The starting design was an antibody Fv directed at a HicB family antitoxin from a type II toxin-antitoxin system. Its heavy and light chains are called HC and LC here, and residues are numbered sequentially along each chain rather than by an antibody convention. All structures and effects on binding described below were inferred by computation, and none was observed experimentally.

Target sequence: MKKYYYPAVFQPEEVGYSVWLADINGAISQGDTLEEAIENIKDVLGLYVEDAQERKSELPKASDPADIVLEKDQVVSLIEFDLVEYHNKHRGL

Starting design: VH: EVKLLESGGGLVQPGGSLKLSCAASGFTSEFSLMNWVRQAPGKGLEWIGEIDVYKGTTNYTPSLKDKFIISRDNAKNTLYLQMIKVRSEDTALYYCVRVPFGISGSISWGQGTLVTVSA VL: QAVVTQESALTTSPGETVTLTCRSSTGAGRRQLYANWVQEKPDHLFTGLIGGTSNRFPGVPARFSGSLIGDKAALTITGAQTEDEAIYFCALQILYYTVFGGGTKLTVL

Backbone model:
Amino acid sequence: MKKYYYPAVFQPEEVGYSVWLADINGAISQGDTLEEAIENIKDVLGLYVEDAQERKSELPKASDPADIVLEKDQVVSLIEFDLVEYHNKHRGL
Amino acid sequence: EVKLLESGGGLVQPGGSLKLSCAASGFTSEFSLMNWVRQAPGKGLEWIGEIDVYKGTTNYTPSLKDKFIISRDNAKNTLYLQMIKVRSEDTALYYCVRVPFGISGSISWGQGTLVTVSA
Amino acid sequence: QAVVTQESALTTSPGETVTLTCRSSTGAGRRQLYANWVQEKPDHLFTGLIGGTSNRFPGVPARFSGSLIGDKAALTITGAQTEDEAIYFCALQILYYTVFGGGTKLTVL
């Protein structure tokens, strides 16, 4: 069973949040609530995990959340991603 | 206020090379994705690639990755686009674009620098 | 390689509501879509309108809004004005890459 841990930065917006993975350029999403933003960035991370497995490549090494430099009002949280859970959620079979 | 000024465009022969610059001001060294985007005459926008200014990591449109090298000089607050073995289809206005993380700041576009590839 | 598709042209009138759409050929799920919208006016004047699919950048008029409609990103102009006549590009984030659509020429008559 494979789990991945990546720090995500959350930026409050007029409605909801923007969210991105600090270590994966292009891994960005949003949500109208914090809960939605969390679920959406997990789904986005799943695309990168699947792409890396398909290409037999490695994802960038995850940073320590404490090392992430934040702008005003931003928060960082560690995102746990479970590949088995993701596949069960997104399998069309 | 973020200001971006591209330079280094001009006339170049096919097979030649050219290095474009983008002088940036009006933002701190906070982490941003800096982008190169081009527009050929009468055409739409084409994303060339990006660089994370802090980490120096790059991503490119796959079909363009062997034609361009994006780099930066943080001491000079300058972004570069090295063009390699240019062809006539590389004639375009070349823009640098700052995209802040999140949307708390505006997307900033430079005014563009024209590259013309002609024998 | 993913292709991003937009309407090539749309015509509207002042005061009308018009919606521009943007779709990826890969058919990414709505929870995975991240879209930006950019306006081009004459002499290559580019202005960012919408980031993160639905968030207006500072200073963008409230008549512009972004949303998701099924598997498409959408830009809606509620109460179009003559100065909104422009070319509108969407850009989708597809893994590591940003991919622009072909642009929609909006005419306001």

The light chain lay against a target helix. LC Leu95 packed on Leu47, Tyr48 and Asp51, and its backbone hydrogen-bonded to Tyr48. LC Tyr96 rested on Ile24 and Tyr48, while LC Arg31 formed a salt bridge with Asp43. The heavy chain met strands and loops of the target, with HC Phe101 on Trp20, HC Phe31 on Val69, HC Lys55 paired with Asp23, and HC Thr57 hydrogen-bonded to Asn25.

## Mutant 1: LC Tyr96 to Arg

Replacing LC Tyr96 with Arg was predicted to destabilize the complex severely. The tyrosine, in CDR-L3, had packed on the target's Ile24 and Tyr48, whereas the mutant could not be placed reliably on the target. A flexible, charged side chain was probably a poor substitute for a flat ring against these largely nonpolar neighbours.

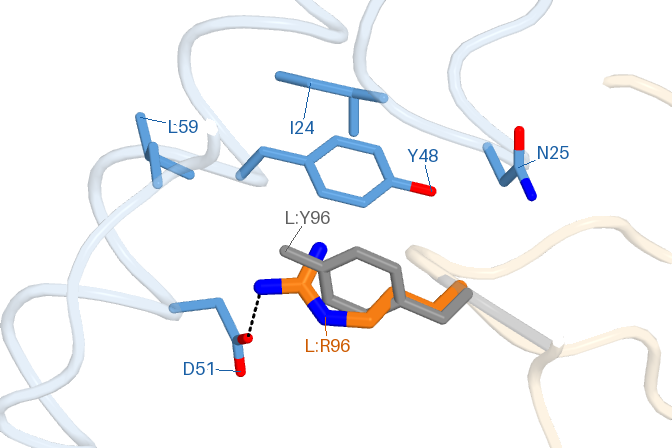
LC Tyr96 to Arg near the target's Ile24 and Tyr48, with the old side chain in gray, the new one in orange and target residues in blue. Here and below, any dashes link polar atoms that lie close in one sampled model; the text follows the consensus of the predictions, so the two can differ.

## Mutant 2: HC Phe31 to Thr

With Thr in place of HC Phe31, predicted binding was essentially unchanged. The CDR-H1 phenylalanine had leaned on the target's Val69, and the smaller threonine made no lasting contact. That hydrophobic contact therefore seemed to contribute little. The parent sequence was kept.

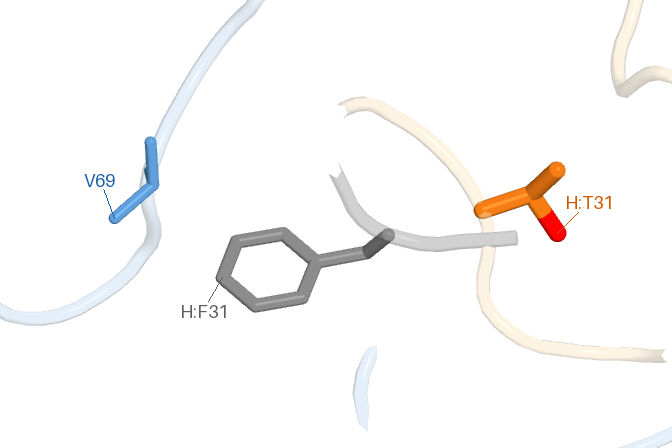
HC Phe31 to Thr beside the target's Val69.

## Mutant 3: LC Leu95 to Tyr

Changing LC Leu95 to Tyr gave a far poorer predicted binder. Leucine had fitted against Leu47, Tyr48 and Asp51 of the target helix, but with tyrosine no dependable binding arrangement emerged. The longer, rigid side chain may have been too large for the site, and displacing the loop would also have endangered its backbone hydrogen bond to Tyr48.

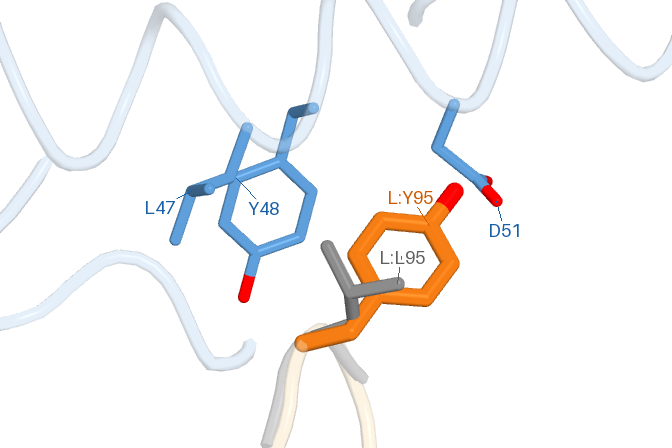
LC Leu95 to Tyr, overlaid on the parent's pose, with the target's Leu47, Tyr48 and Asp51.

## Mutant 4: HC Glu50 to Asn

Predicted affinity decreased sharply when HC Glu50 became Asn. This CDR-H2 glutamate had only grazed the target's Asn25, yet the mutant had no well-defined position on the target. So slight a contact did not explain the loss, although the length or charge of glutamate may have helped organize the surrounding binding surface.

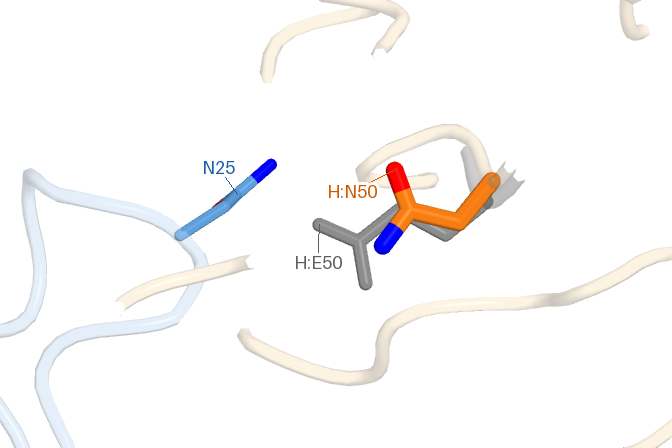
HC Glu50 to Asn, superimposed on the parent's pose, near the target's Asn25.

## Mutant 5: HC Asn59 to Leu

The replacement of HC Asn59 by Leu came out far behind in the prediction. Asn59 had also been in only marginal contact with the target's Asn25, and the mutant's docking was uncertain. Again the direct contacts offered little explanation. Possibly the surroundings of Asn25 needed polar groups, and leucine's side chain can form no hydrogen bonds.

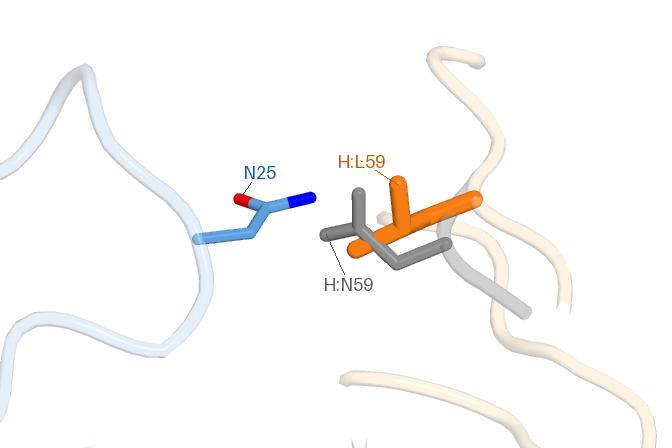
HC Asn59 to Leu near the target's Asn25.

## Mutant 6: LC Ser54 to Tyr

Exchanging LC Ser54 for Tyr left predicted affinity about where it was. The CDR-L2 serine had scarcely reached the target's Gln30, while tyrosine packed against it. Elsewhere, HC Ser29 gained a hydrogen bond to Glu71 and LC Gln32 packed on Val44. The position evidently had room for a ring, but the added contacts brought no clear advantage, and the replacement was not retained.

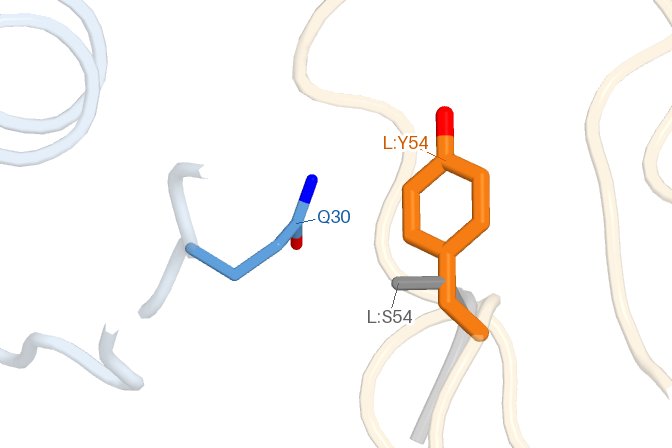
LC Ser54 to Tyr beside the target's Gln30.

## Mutant 7: LC Leu95 to Phe

Predicted binding was much weaker with Phe substituted for LC Leu95. Leucine's fit against the target's Leu47, Tyr48 and Asp51 gave way to an unresolved binding mode, as it had with tyrosine. Since phenylalanine has no hydroxyl, the likely difficulty in both mutants was the bulk and shape of the ring. Hydrophobicity alone did not appear to be enough.

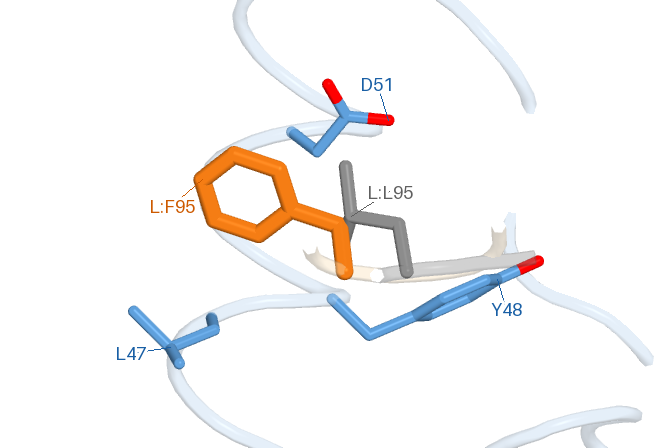
LC Leu95 to Phe with the target's Leu47, Tyr48 and Asp51.

## Mutant 8: LC Tyr96 to Phe

Converting LC Tyr96 to Phe was predicted to destabilize the complex greatly. The ring that had packed on the target's Ile24 and Tyr48 was preserved, yet no convincing complex was obtained. This pointed to the hydroxyl, the only group removed. The parent showed no hydrogen bond from it to the target, however, so its role remained unexplained.

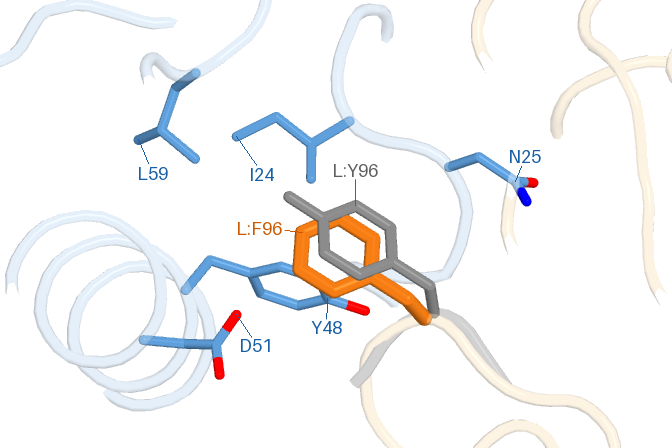
LC Tyr96 to Phe among target residues including Ile24, Tyr48 and Asp51.

## Mutant 9: LC Tyr96 to Thr

The mutant carrying Thr instead of LC Tyr96 was a much poorer predicted binder. It did not settle into a reliable position on the target. Threonine offers a hydroxyl, but on a short, branched side chain that presumably could neither reach as far as tyrosine's nor cover the target's Ile24 and Tyr48.

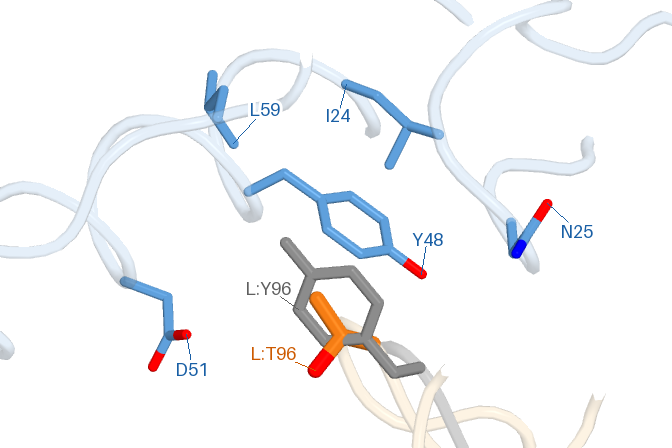
LC Tyr96 to Thr near the target's Ile24, Asn25 and Tyr48.

## Mutant 10: LC Tyr96 to Asn

When LC Tyr96 was changed to Asn, predicted affinity decreased steeply. The packing on the target's Ile24 and Tyr48 was succeeded by no trustworthy arrangement. Taken with the Arg, Phe and Thr mutants, this suggested that the site needed the ring and its hydroxyl together. The starting design remained the parent sequence.

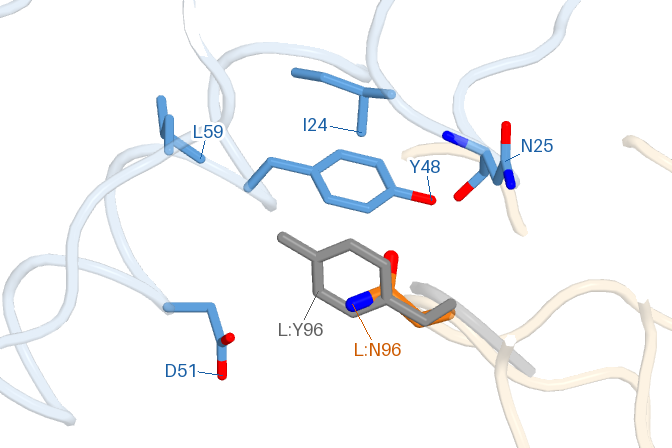
LC Tyr96 to Asn, placed on the parent's pose, with the target's Ile24, Tyr48 and Leu59.

## Mutant 11: HC Phe31 to His

Replacing HC Phe31 with His was predicted to stabilize the complex. Residue 31 gave up its packing on the target's Val69 and made a backbone hydrogen bond to Glu71. HC Glu30 gained a backbone hydrogen bond to Glu71 too, and HC Tyr54 took over the packing on Val69.

Because the new bonds involved the main chain, histidine probably acted by letting CDR-H1 settle differently. Threonine had brought no gain, so a polar ring seemed more useful than the mere removal of phenylalanine. This mutant became the parent sequence.

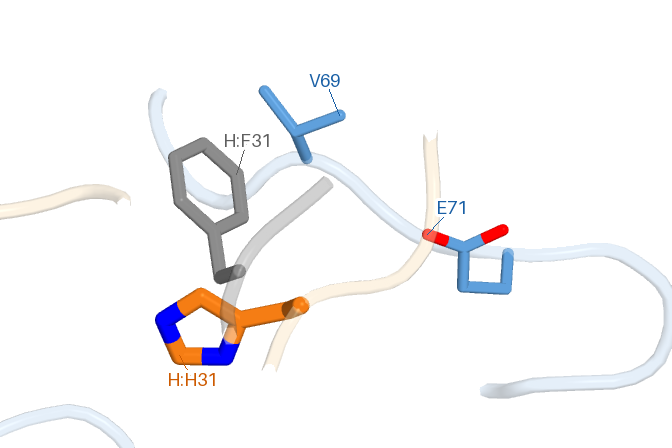
HC Phe31 to His with the target's Val69 and Glu71.

## Mutant 12: HC Ser104 to Asp

With HC Ser104 changed to Asp, the mutant came out behind its parent in the prediction. The CDR-H3 serine had lightly touched the target's Gln11 and Glu13, and aspartate brushed only Gln11. HC His31 also lost its backbone bond to Glu71, HC Tyr54 left Val69, and LC Arg31 lost packing on His90. Repulsion between the new carboxylate and Glu13 may have shifted the whole Fv. Serine was kept.

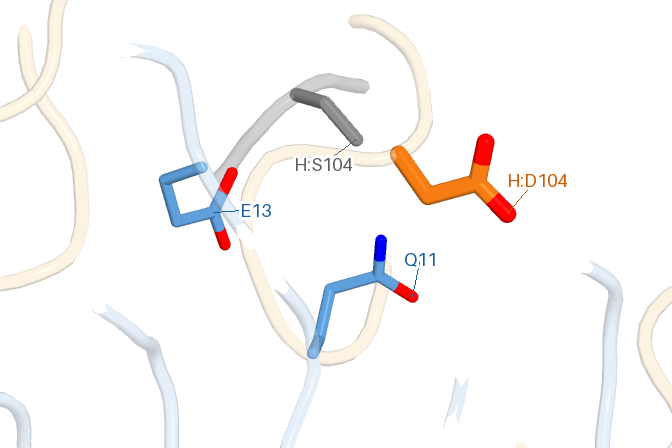
HC Ser104 to Asp near the target's Gln11 and Glu13.

## Mutant 13: HC Asp52 to Asn

Predicted binding was stronger after HC Asp52 was replaced by Asn. The CDR-H2 aspartate had hardly met the target's Asn25, but asparagine hydrogen-bonded to it. An amide can both donate and accept hydrogen bonds, and it avoids the cost of burying a charge, which plausibly made it the better partner.

Elsewhere, HC His31 packed on Trp20, HC Leu33 packed on Asn25, and the backbone of HC Ile103 bonded to Ser18. HC Lys55 lost its bond to the Ala22 backbone, and LC Tyr34 its packing on Ser29. Asn52 joined His31 in the parent sequence.

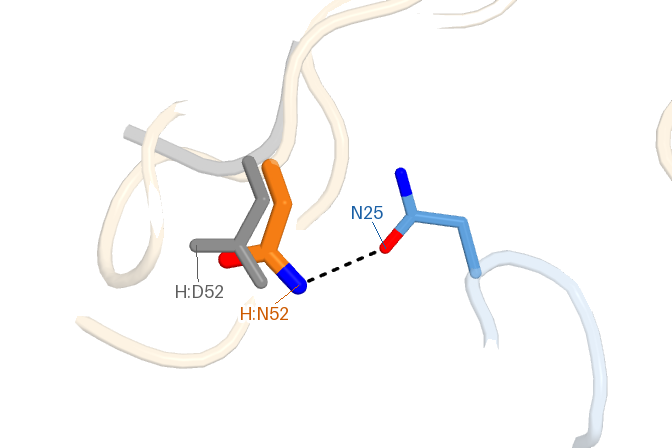
HC Asp52 to Asn beside the target's Asn25.

## Mutant 14: HC Ser106 to Ala

Changing HC Ser106 to Ala increased predicted affinity. Neither side chain at this CDR-H3 position made sustained contact with the target. At a distance, HC His31 exchanged a hydrogen bond to the Val69 backbone for one to Gln74, and HC Ile103 lost its backbone bond to Glu13. These shifts did not clearly account for the gain, which may have come indirectly from the conformation of the loop. Ala106 was carried forward.

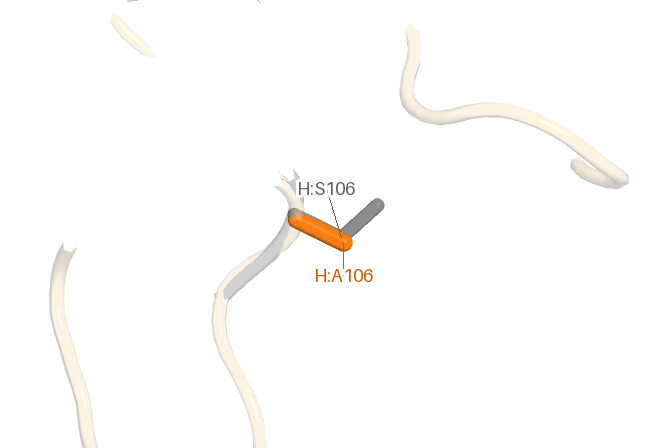
HC Ser106 to Ala, with no target residue near enough to be shown.

## Mutant 15: HC Tyr54 to Trp

Substituting Trp for HC Tyr54 gave a mutant roughly level with its parent in the prediction. The CDR-H2 tyrosine had packed on the target's Val69 and hydrogen-bonded to its backbone. Tryptophan lost that bond but spread across Ala22, Ile68 and Val69. HC His31 regained its bond to the Val69 backbone while losing its packing on Glu71 and its bond to Gln74. Gains and losses appeared to cancel, and tyrosine stayed.

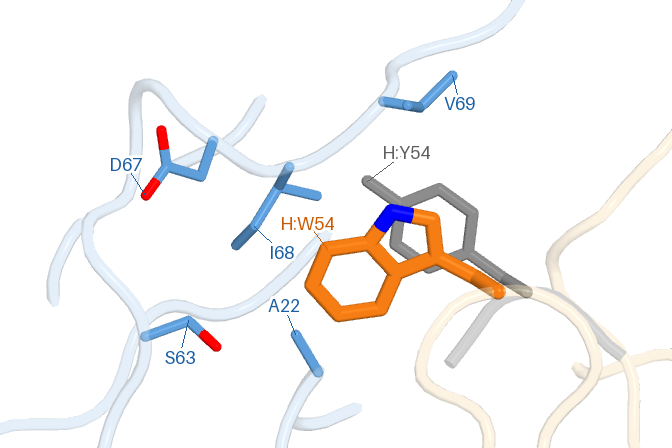
HC Tyr54 to Trp with the target's Ala22, Ile68 and Val69.

## What the target asked of a binder

The best design was mutant 14, which combined HC Phe31 to His, HC Asp52 to Asn and HC Ser106 to Ala. It was a far better predicted binder than the starting design, with a well-defined modelled interface.

Final design: VH: EVKLLESGGGLVQPGGSLKLSCAASGFTSEHSLMNWVRQAPGKGLEWIGEINVYKGTTNYTPSLKDKFIISRDNAKNTLYLQMIKVRSEDTALYYCVRVPFGISGAISWGQGTLVTVSA VL: QAVVTQESALTTSPGETVTLTCRSSTGAGRRQLYANWVQEKPDHLFTGLIGGTSNRFPGVPARFSGSLIGDKAALTITGAQTEDEAIYFCALQILYYTVFGGGTKLTVL

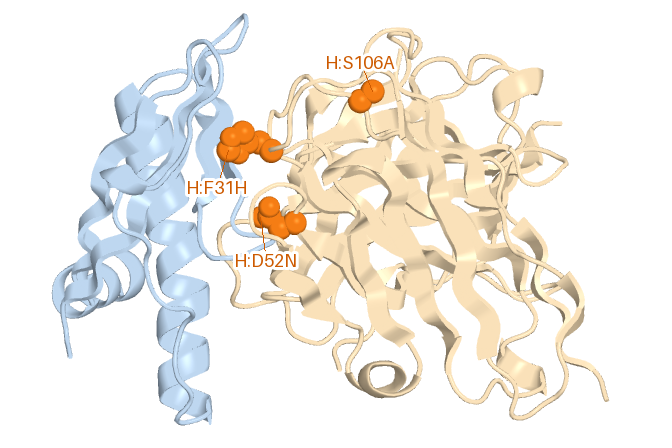
The final complex, with the target in pale blue, the binder in pale orange and the side chains that differ from the start as orange spheres.

On the target helix around Leu47 and Tyr48, the predictions favored a precise fit, with branched, aliphatic Leu at LC 95 and Tyr at LC 96. Around the target's Asn25 they favored polar partners. HC Glu50, Asn52 and Thr57 all hydrogen-bonded to it in the final model, and Asn was preferred to Leu at HC 59. HC Phe101 on Trp20 and Ile28, and the salt bridge from HC Lys55 to Asp23, also formed part of the interface, though neither was tested.

The predictions further favored a polar ring, His, at HC 31, where it reached the target's Trp20, Glu71 and Gln74. They preferred neutral Ser at HC 104, which finally hydrogen-bonded to Glu13, and Ala at HC 106. Larger rings at LC 54 and HC 54 were tolerated without predicted benefit. The changes to avoid were aromatic bulk at LC 95, loss of either ring or hydroxyl at LC 96, shortening HC Glu50 to Asn, a hydrophobic replacement at HC 59, and a negative charge facing the target's Glu13.